Student: The target is a Mut7-C RNAse domain-containing protein from an Acidobacteriota bacterium, possibly just one domain of it. The binder is a nanobody, and both are numbered sequentially along the chain.

Target: MVAGSQHGGSMQLPAEAKMVVCVSWIAELAKTRELLLRQAGYEVRSVLGRQALSKLHEVTSASLLILAHSVPIVEKLEALTLFRGNCSAPVLSLLRPYQSALPGVDYAVEAFVPREFLDAVATATFQGRTSWTVGCRNCDMIFEIKEDLVALPDGQQESIALQCAYCSATADYQKREFRRAPTHS

Starting nanobody: QVQLQESGGGLVQAGGSLRLSCAASGRTDSIYAVGWFRKAPGKEREFVAAIKWSSDIPYYADSVKGRFAFSRDNAKNTVYLQMNSLKPEDTAVYYCVAELLDIENGRIIDFEEYWGQGTQVTVSS

Predicted structure:
């Protein structure tokens, strides 16, 4: 075994730790999640309660935002808006058993046990943010759709002309063909 | 414990209007927020609208923004969802949900959700 830090090489340096921001309303649950995440190798910043929510404006380089199941619906929506203004990382929402995913989150799971939670975090950080996509009618490649096209009011336009990013063919698509999918490269 | 009773659903022609009501009883002074979700056959339950109990600023899903509006009657512990310009795609069972925060010594110690039994809205073409 060769001697320590003056050997000139790194020993056991971890890969660059991913920063995870966790929004929670219940302090004891937040502490438990911080412990689990740190033991799994993540750096963690907790946002606890309403008065801390504005701190999401300061987050520009996180790898993941977690919205804990204790966060009320309105504050999950507000947190999402604040985070999207400054950071492009994925958003994972933890659901209570009878809840549904809210608009704009990338991943949503119940994840009440540690293994499920850590698996969901790993999946979200690996796969990244999702976008609307559609399969090209000409070349079958799946290409991204800009968010503003999907947000058009219902009933104004049933089909939308889109040019495939891969083959340049233009065709008409209906909104019901769109799918959310990871868009990392 | 909170109980929620939805009413005001029914059958309406496309382009028509309905007003849903959600009357809360029980531990109503602990209500933090109220929301509406809907479940259509063959689809997952989706978010429609929500409002904090102490606020006049609601949140809407994009699919209903501009057509649906919240209001409330604090004396009756009731919120309303005015639904205008209804489309066949709005056909669903609509559920009211109330979110409660339990606070002890200035700290949030629990979070509870209570759901109503739902009211059917059917929009014919």
């Amino acid at each position: 075994m060769v001697a320590g830090s003056q050997h000139g090489g790194s020993m056991q340096l971890p890969a660059e730790a991913k920063m995870v921001v966790c929004v929670s309303w219940i302090a004891e649950l937040a502490k438990t999640r911080e412990l689990l995440l740190r033991q799994a190798g993540y750096e963690v910043r907790s946002v606890l309660g309403r008065q801390a929510l504005s701190k999401l404006h300061e987050v520009t380089s996180a790898s993941l935002l977690i919205l804990a199941h204790s966060v009320p619906i309105v504050e999950k929506l507000e947190a999402l808006t604040l985070f999207r203004g400054n950071c492009s990382a994925p958003v994972l929402s933890l659901l209570r058993p009878y809840q549904s995913a809210l608009p704009g989150v990338d991943y949503a799971v119940e994840a009440f046990v540690p293994r499920e939670f850590l698996d969901a975090v790993a999946t979200a950080t690996f796969q990244g943010r999702t976008s609307w996509t559609v399969g090209c009618r000409n070349c079958d490649m799946i290409f991204e759709i800009k968010e503003d096209l999907v947000a058009l009011p219902d009933g104004q336009q049933e089909s939308i002309a889109l040019q495939c990013a891969y083959c340049s063919a233009t065709a008409d698509y209906q909104k019901r063909e769109f799918r959310r999918a990871p868009t990392h490269s | 414990q909170v109980q929620l009773q939805e009413s005001g659903g029914g059958l309406v022609q496309a382009g028509g209007s309905l007003r849903l009501s959600c009357a809360a009883s029980g531990r109503t002074d602990s209500i933090y927020a109220v929301g509406w979700f809907r479940k259509a056959p063959g689809k997952e339950r989706e978010f429609v609208a929500a409002i904090k109990w102490s606020s006049d600023i609601p949140y809407y899903a994009d699919s209903v923004k501009g057509r649906f509006a919240f209001s409330r009657d604090n004396a009756k512990n009731t919120v309303y969802l005015q639904m205008n310009s209804l489309k066949p795609e709005d056909t669903a069972v609509y559920y009211c949900v109330a979110e409660l925060l339990d606070i002890e010594n200035g700290r949030i110690i629990d979070f509870e959700e209570y759901w109503g039994q739902g009211t059917q809205v059917t929009v014919s073409s």

What is the site like?

Tutor: It centres on the target's stretch from His69 to Glu78, where hydrophobic and acidic side chains mix, with loops around Trp25 and from Arg96 to Pro103. Every structure and outcome here is a computer prediction, not a measurement.

Student: Does K52R give the target a stronger partner than the starting design?

Tutor: Yes, a stronger one is predicted. In CDR2, Lys52 lies against the target's Val74 and pairs with Glu75. Arginine keeps both contacts and adds a salt bridge to Glu78, though it remains near the target's positive Arg50. Its wider hydrogen-bonding reach may help. This becomes the baseline.

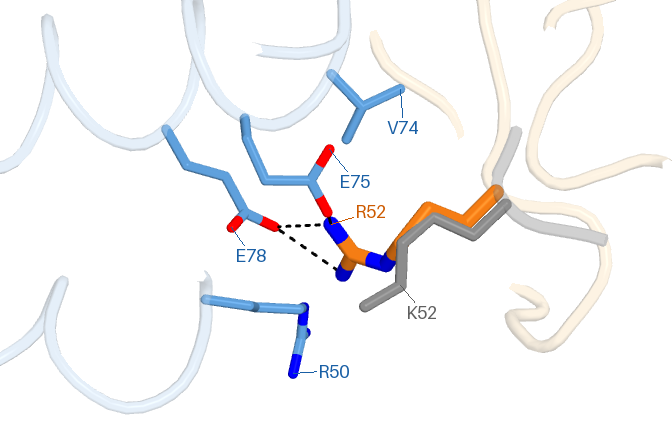
K52R beside target Arg50, Val74, Glu75 and Glu78, with the old side chain gray, the new one orange and target residues blue. Only one of the repeated predictions is pictured each time, with dashes for its possible hydrogen bonds; the text counts only contacts that most of the models share.

Student: Good or bad for binding: Y32S+Y59H+F111M?

Tutor: Very bad, by prediction. The binder's Tyr32 in CDR1 hydrogen-bonds to the target's Glu75, Tyr59 in CDR2 to Glu78, and Phe111 in CDR3 rests on Arg96. With all three rings replaced, no reliable pose emerges, and no single swap can be blamed.

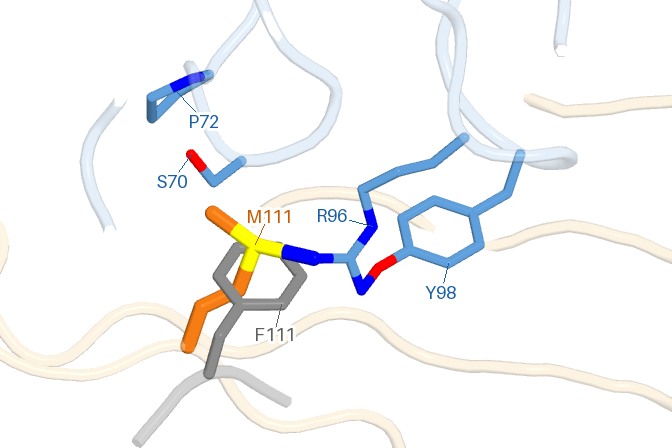
F111M with target Ser70, Pro72, Arg96 and Tyr98.

Student: What's the binding verdict on I109T?

Tutor: Favorable: stronger predicted binding. Ile109 in CDR3 has no lasting contact, while threonine just grazes the target's Ile26, and the binder's Leu101 gains packing against Trp25. The smaller, polar residue may let the loop settle differently. It joins the baseline.

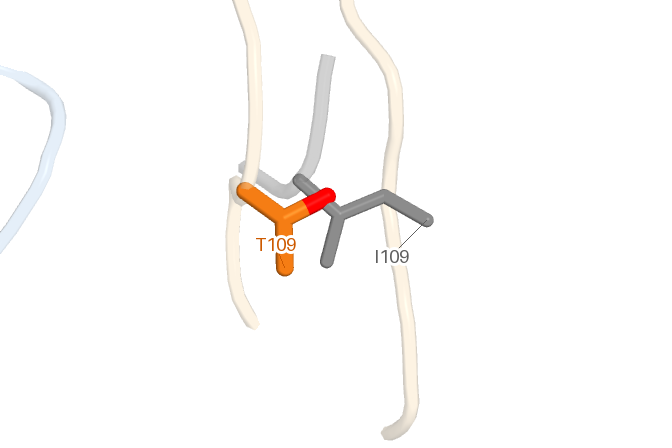
I109T, with no target residue close enough to draw.

Student: Where does the D110E variant land relative to the baseline?

Tutor: On par in the predictions. Asp110 in CDR3 only brushes the target's Ile26, and glutamate keeps the charge without finding a steady partner. The baseline stays.

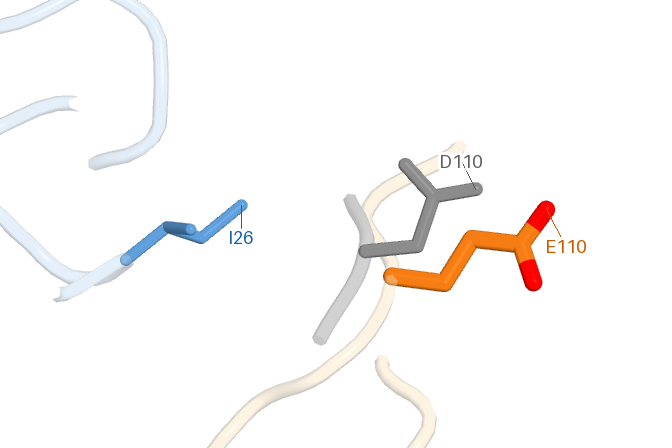
D110E near target Ile26.

Student: Could you check whether Y32F makes a stronger partner?

Tutor: No, a far weaker one is expected. Tyr32 lies on the target's Pro72 and Glu75 and hydrogen-bonds to the latter. Phenylalanine lacks only the hydroxyl, yet yields no trustworthy pose, suggesting that this bond matters greatly.

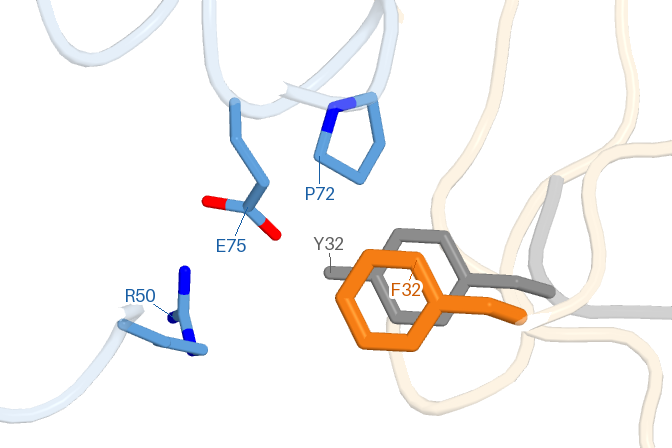
Y32F with target Arg50, Pro72 and Glu75.

Student: Is I108V+D110E+E113D good or bad for binding?

Tutor: Good, as modelled. In CDR3, Asp113 forms a salt bridge with the target's Arg96, replacing Glu113's hydrogen bond to Gln99. Val108 touches Trp25 more lightly than isoleucine does, and Glu110 skims Ile26. The binder's Phe111 gains Ile26 and His69 but leaves Pro72, its Phe47 gains a backbone hydrogen bond to Ser100, and its Leu101 loses Trp25. The salt bridge is a plausible contributor, but the credit belongs to the set. All three enter the baseline.

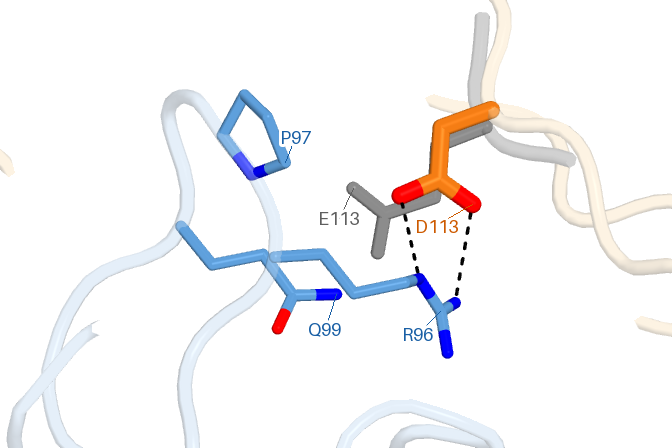
E113D with target Arg96, Pro97 and Gln99.

Student: What's the verdict on E99G?

Tutor: Unfavorable: much weaker predicted binding. Glu99 in CDR3 lies against the target's Pro72 and Ile73, hydrogen-bonds to Ile73's backbone and pairs with Arg96. Glycine has no side chain for these jobs, and the complex cannot be placed with confidence.

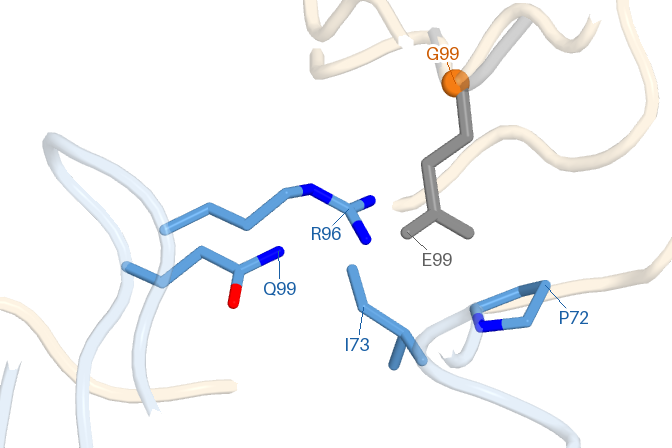
E99G laid onto the earlier design's pose, with target Pro72, Ile73, Arg96 and Gln99.

Student: Where does Y59T land against the baseline?

Tutor: Level with it, computationally. Tyr59 covers the target's Val74, Leu77 and Glu78, whereas threonine keeps only Leu77, and small contacts come and go elsewhere. The ring and its bond to Glu78 appear dispensable. The baseline holds.

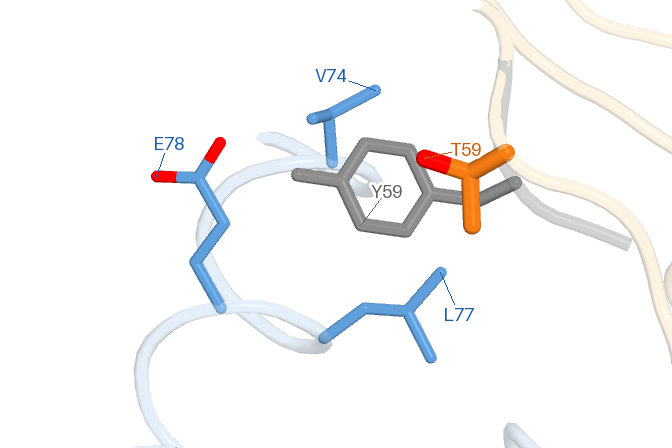
Y59T with target Val74, Leu77 and Glu78.

Student: Does Y59H alone give the target a stronger partner?

Tutor: No, an equivalent one is predicted, so tyrosine stays. Histidine also retains just the target's Leu77. This suggests that the earlier triple's collapse owes more to its other swaps, though the baseline has changed since.

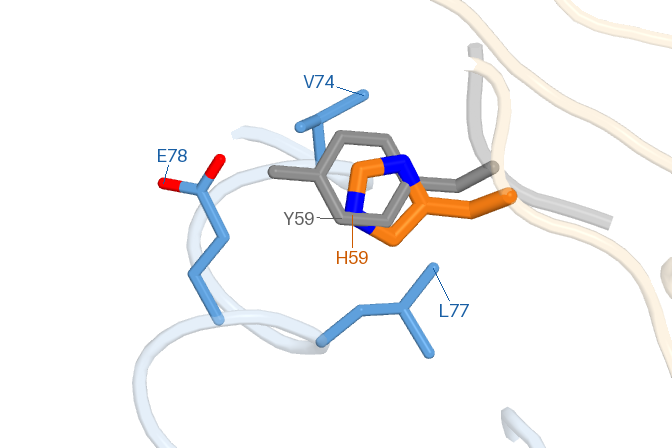
Y59H with target Val74, Leu77 and Glu78.

Student: Good or bad for binding: Y32W?

Tutor: Neither, in the predictions. Tryptophan keeps the target's Pro72 and Glu75 and adds Arg50, while the binder's Arg52 loses Val74 and its Lys87 loses a salt bridge to Asp154. Unlike phenylalanine, tryptophan can still donate a hydrogen bond to Glu75, probably why it is tolerated. Tyrosine stays.

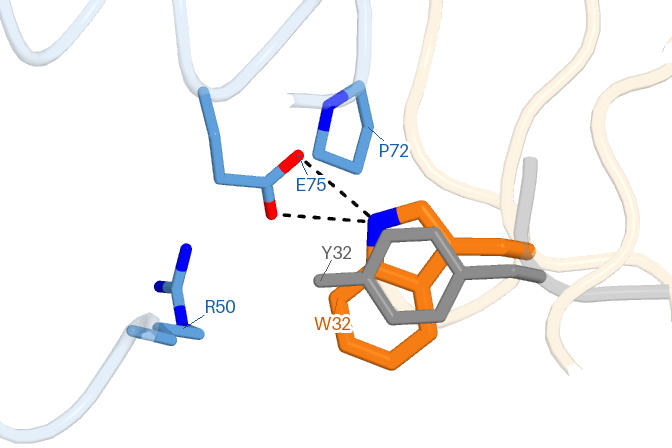
Y32W with target Arg50, Pro72 and Glu75.

Student: What's the binding verdict on F111D?

Tutor: Unfavorable: far weaker computed binding. Phe111 nestles against the target's Ile26, His69, Ser70 and Arg96, while aspartate holds no steady contact. A short, charged side chain may be costly to bury there, especially with the binder's acidic Glu99 and Asp113 already at Arg96.

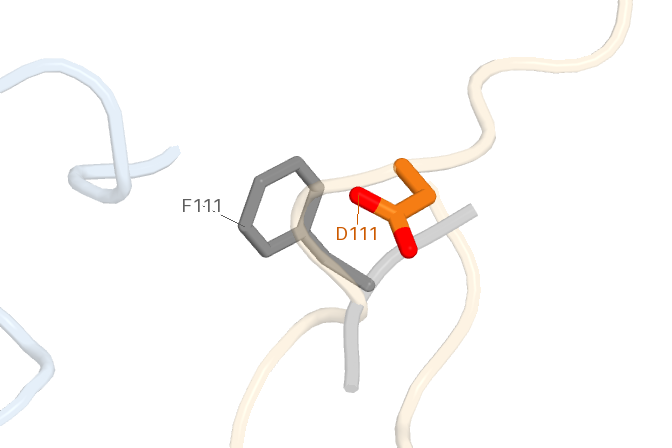
F111D with the old binder laid onto the new pose and no target residue close enough to draw.

Student: Where does the V108A variant land?

Tutor: About even with the baseline, by prediction. Valine grazes the target's Trp25 and Ile26, and alanine sits against Trp25, so bulk seems unnecessary here. Valine stays.

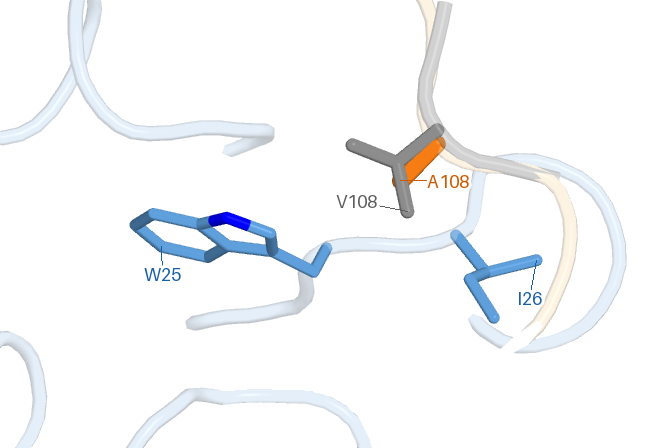
V108A with target Trp25 and Ile26.

Student: Would R107K make a stronger partner?

Tutor: No, it is modelled as equivalent. Arg107 in CDR3 has only a glancing contact with the target's Leu48, and lysine has nothing steady. Little seems at stake, and the baseline stands.

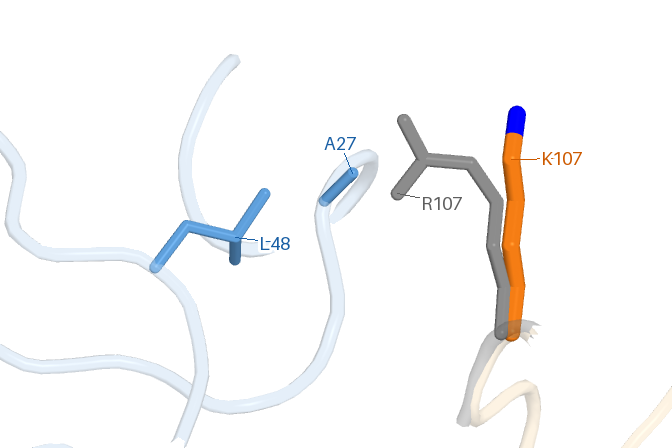
R107K near target Ala27 and Leu48.

Student: Is F111Q good or bad for binding?

Tutor: Neither, as computed. Of phenylalanine's partners, glutamine keeps only the target's Arg96, which the binder's Asp113 now also leans on. So the ring is not essential, and glutamine's length and neutrality may explain why it fares better than aspartate. Phenylalanine stays.

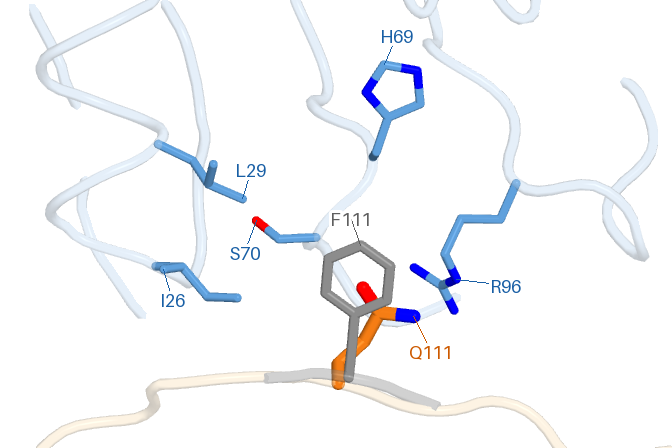
F111Q with target Ile26, Leu29, His69, Ser70 and Arg96.

Student: And the verdict on E99Y?

Tutor: Unfavorable: binding is predicted to fall sharply, with no dependable pose. Tyrosine cannot reproduce glutamate's salt bridge to the target's Arg96 and may crowd Pro72 and Ile73. Together with glycine, it points to a need for the acid.

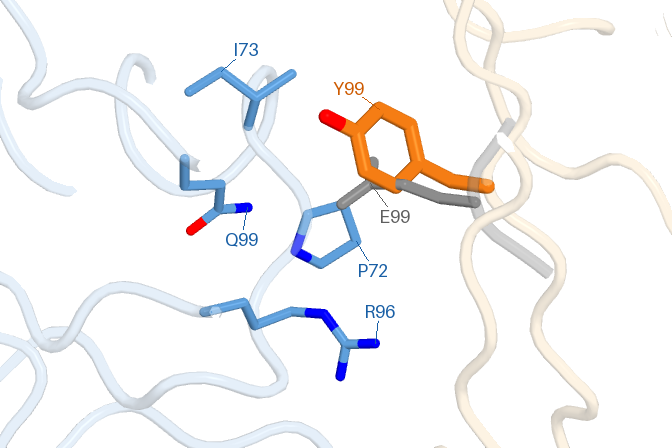
E99Y with target Pro72, Ile73, Arg96 and Gln99.

Student: Where does R52Q land relative to the baseline?

Tutor: On par, by prediction. Glutamine gives up both salt bridges but keeps the target's Val74, hydrogen-bonds to Glu75 and removes the like charge near Arg50. Those effects may cancel, so positive charge is not required here. Arginine stays.

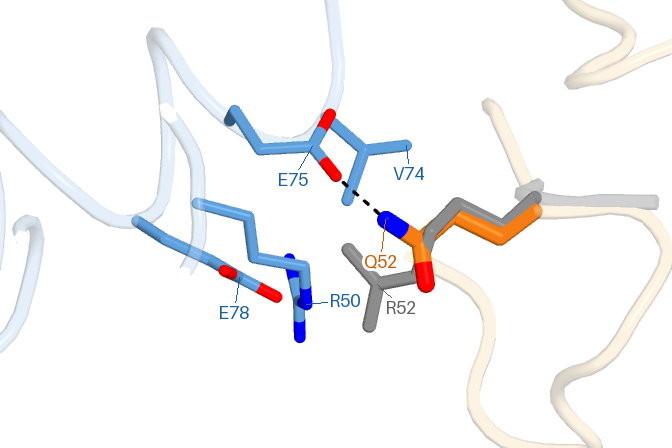
R52Q with target Arg50, Val74, Glu75 and Glu78.

Student: Does E99D+V108K+F111I give the target a stronger partner?

Tutor: No, a much weaker one is expected. Asp99 keeps the target's Ile73 and Arg96 but loses Pro72. Lys108 rests on Trp25, and Ile111 trades Ile26 and His69 for Pro72. The binder's Phe47 loses its bond to Ser100, while its Asp113 gains one to Gln99. These modest shifts don't explain so large a drop, and no swap is isolated.

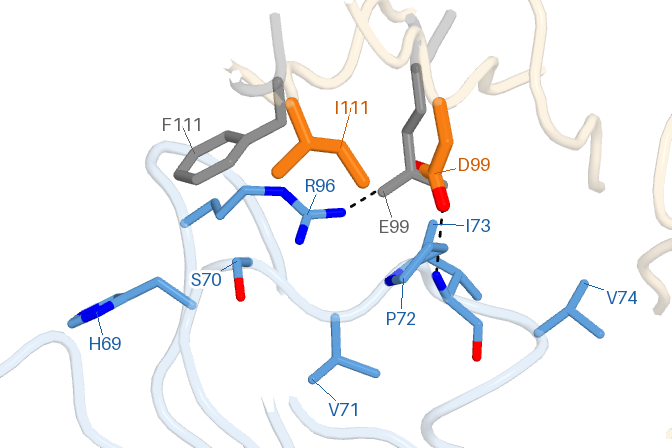
F111I and E99D with target His69, Ser70, Pro72, Ile73 and Arg96.

Student: Which design comes out best overall?

Tutor: The one carrying K52R+I108V+I109T+D110E+E113D. It is predicted to bind far better than the start, with a confidently modelled interface.

Its sequence: QVQLQESGGGLVQAGGSLRLSCAASGRTDSIYAVGWFRKAPGKEREFVAAIRWSSDIPYYADSVKGRFAFSRDNAKNTVYLQMNSLKPEDTAVYYCVAELLDIENGRVTEFEDYWGQGTQVTVSS

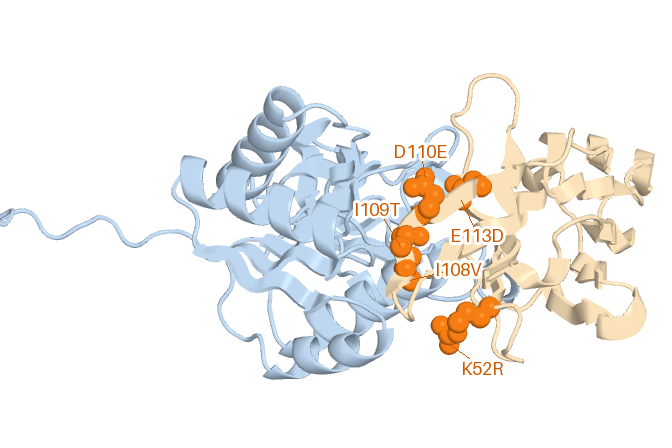
The final complex, with the target pale blue, the binder pale orange and side chains that differ from the start as orange spheres.

Student: So what does this target want from a binder?

Tutor: The predictions favor glutamate at binder position 99, meeting the target's Ile73 backbone and Arg96, and a ring that donates a hydrogen bond at 32, tyrosine or tryptophan, facing Glu75. Position 52 takes arginine or glutamine, and 111 takes phenylalanine or glutamine against Arg96. They also favor threonine at 109 and, as a set, Val108, Glu110 and Asp113.

The binder's framework residues Phe37, Arg45, Phe47 and Trp115 cover the target's Ile73, Leu77 and the loop from Tyr98 to Pro103, though no swap tests them. Positions 59, 107, 108 and 110 tolerate the single swaps tried. The predictions warn against removing the donor at 32, replacing Glu99 with glycine or tyrosine, and putting aspartate at 111.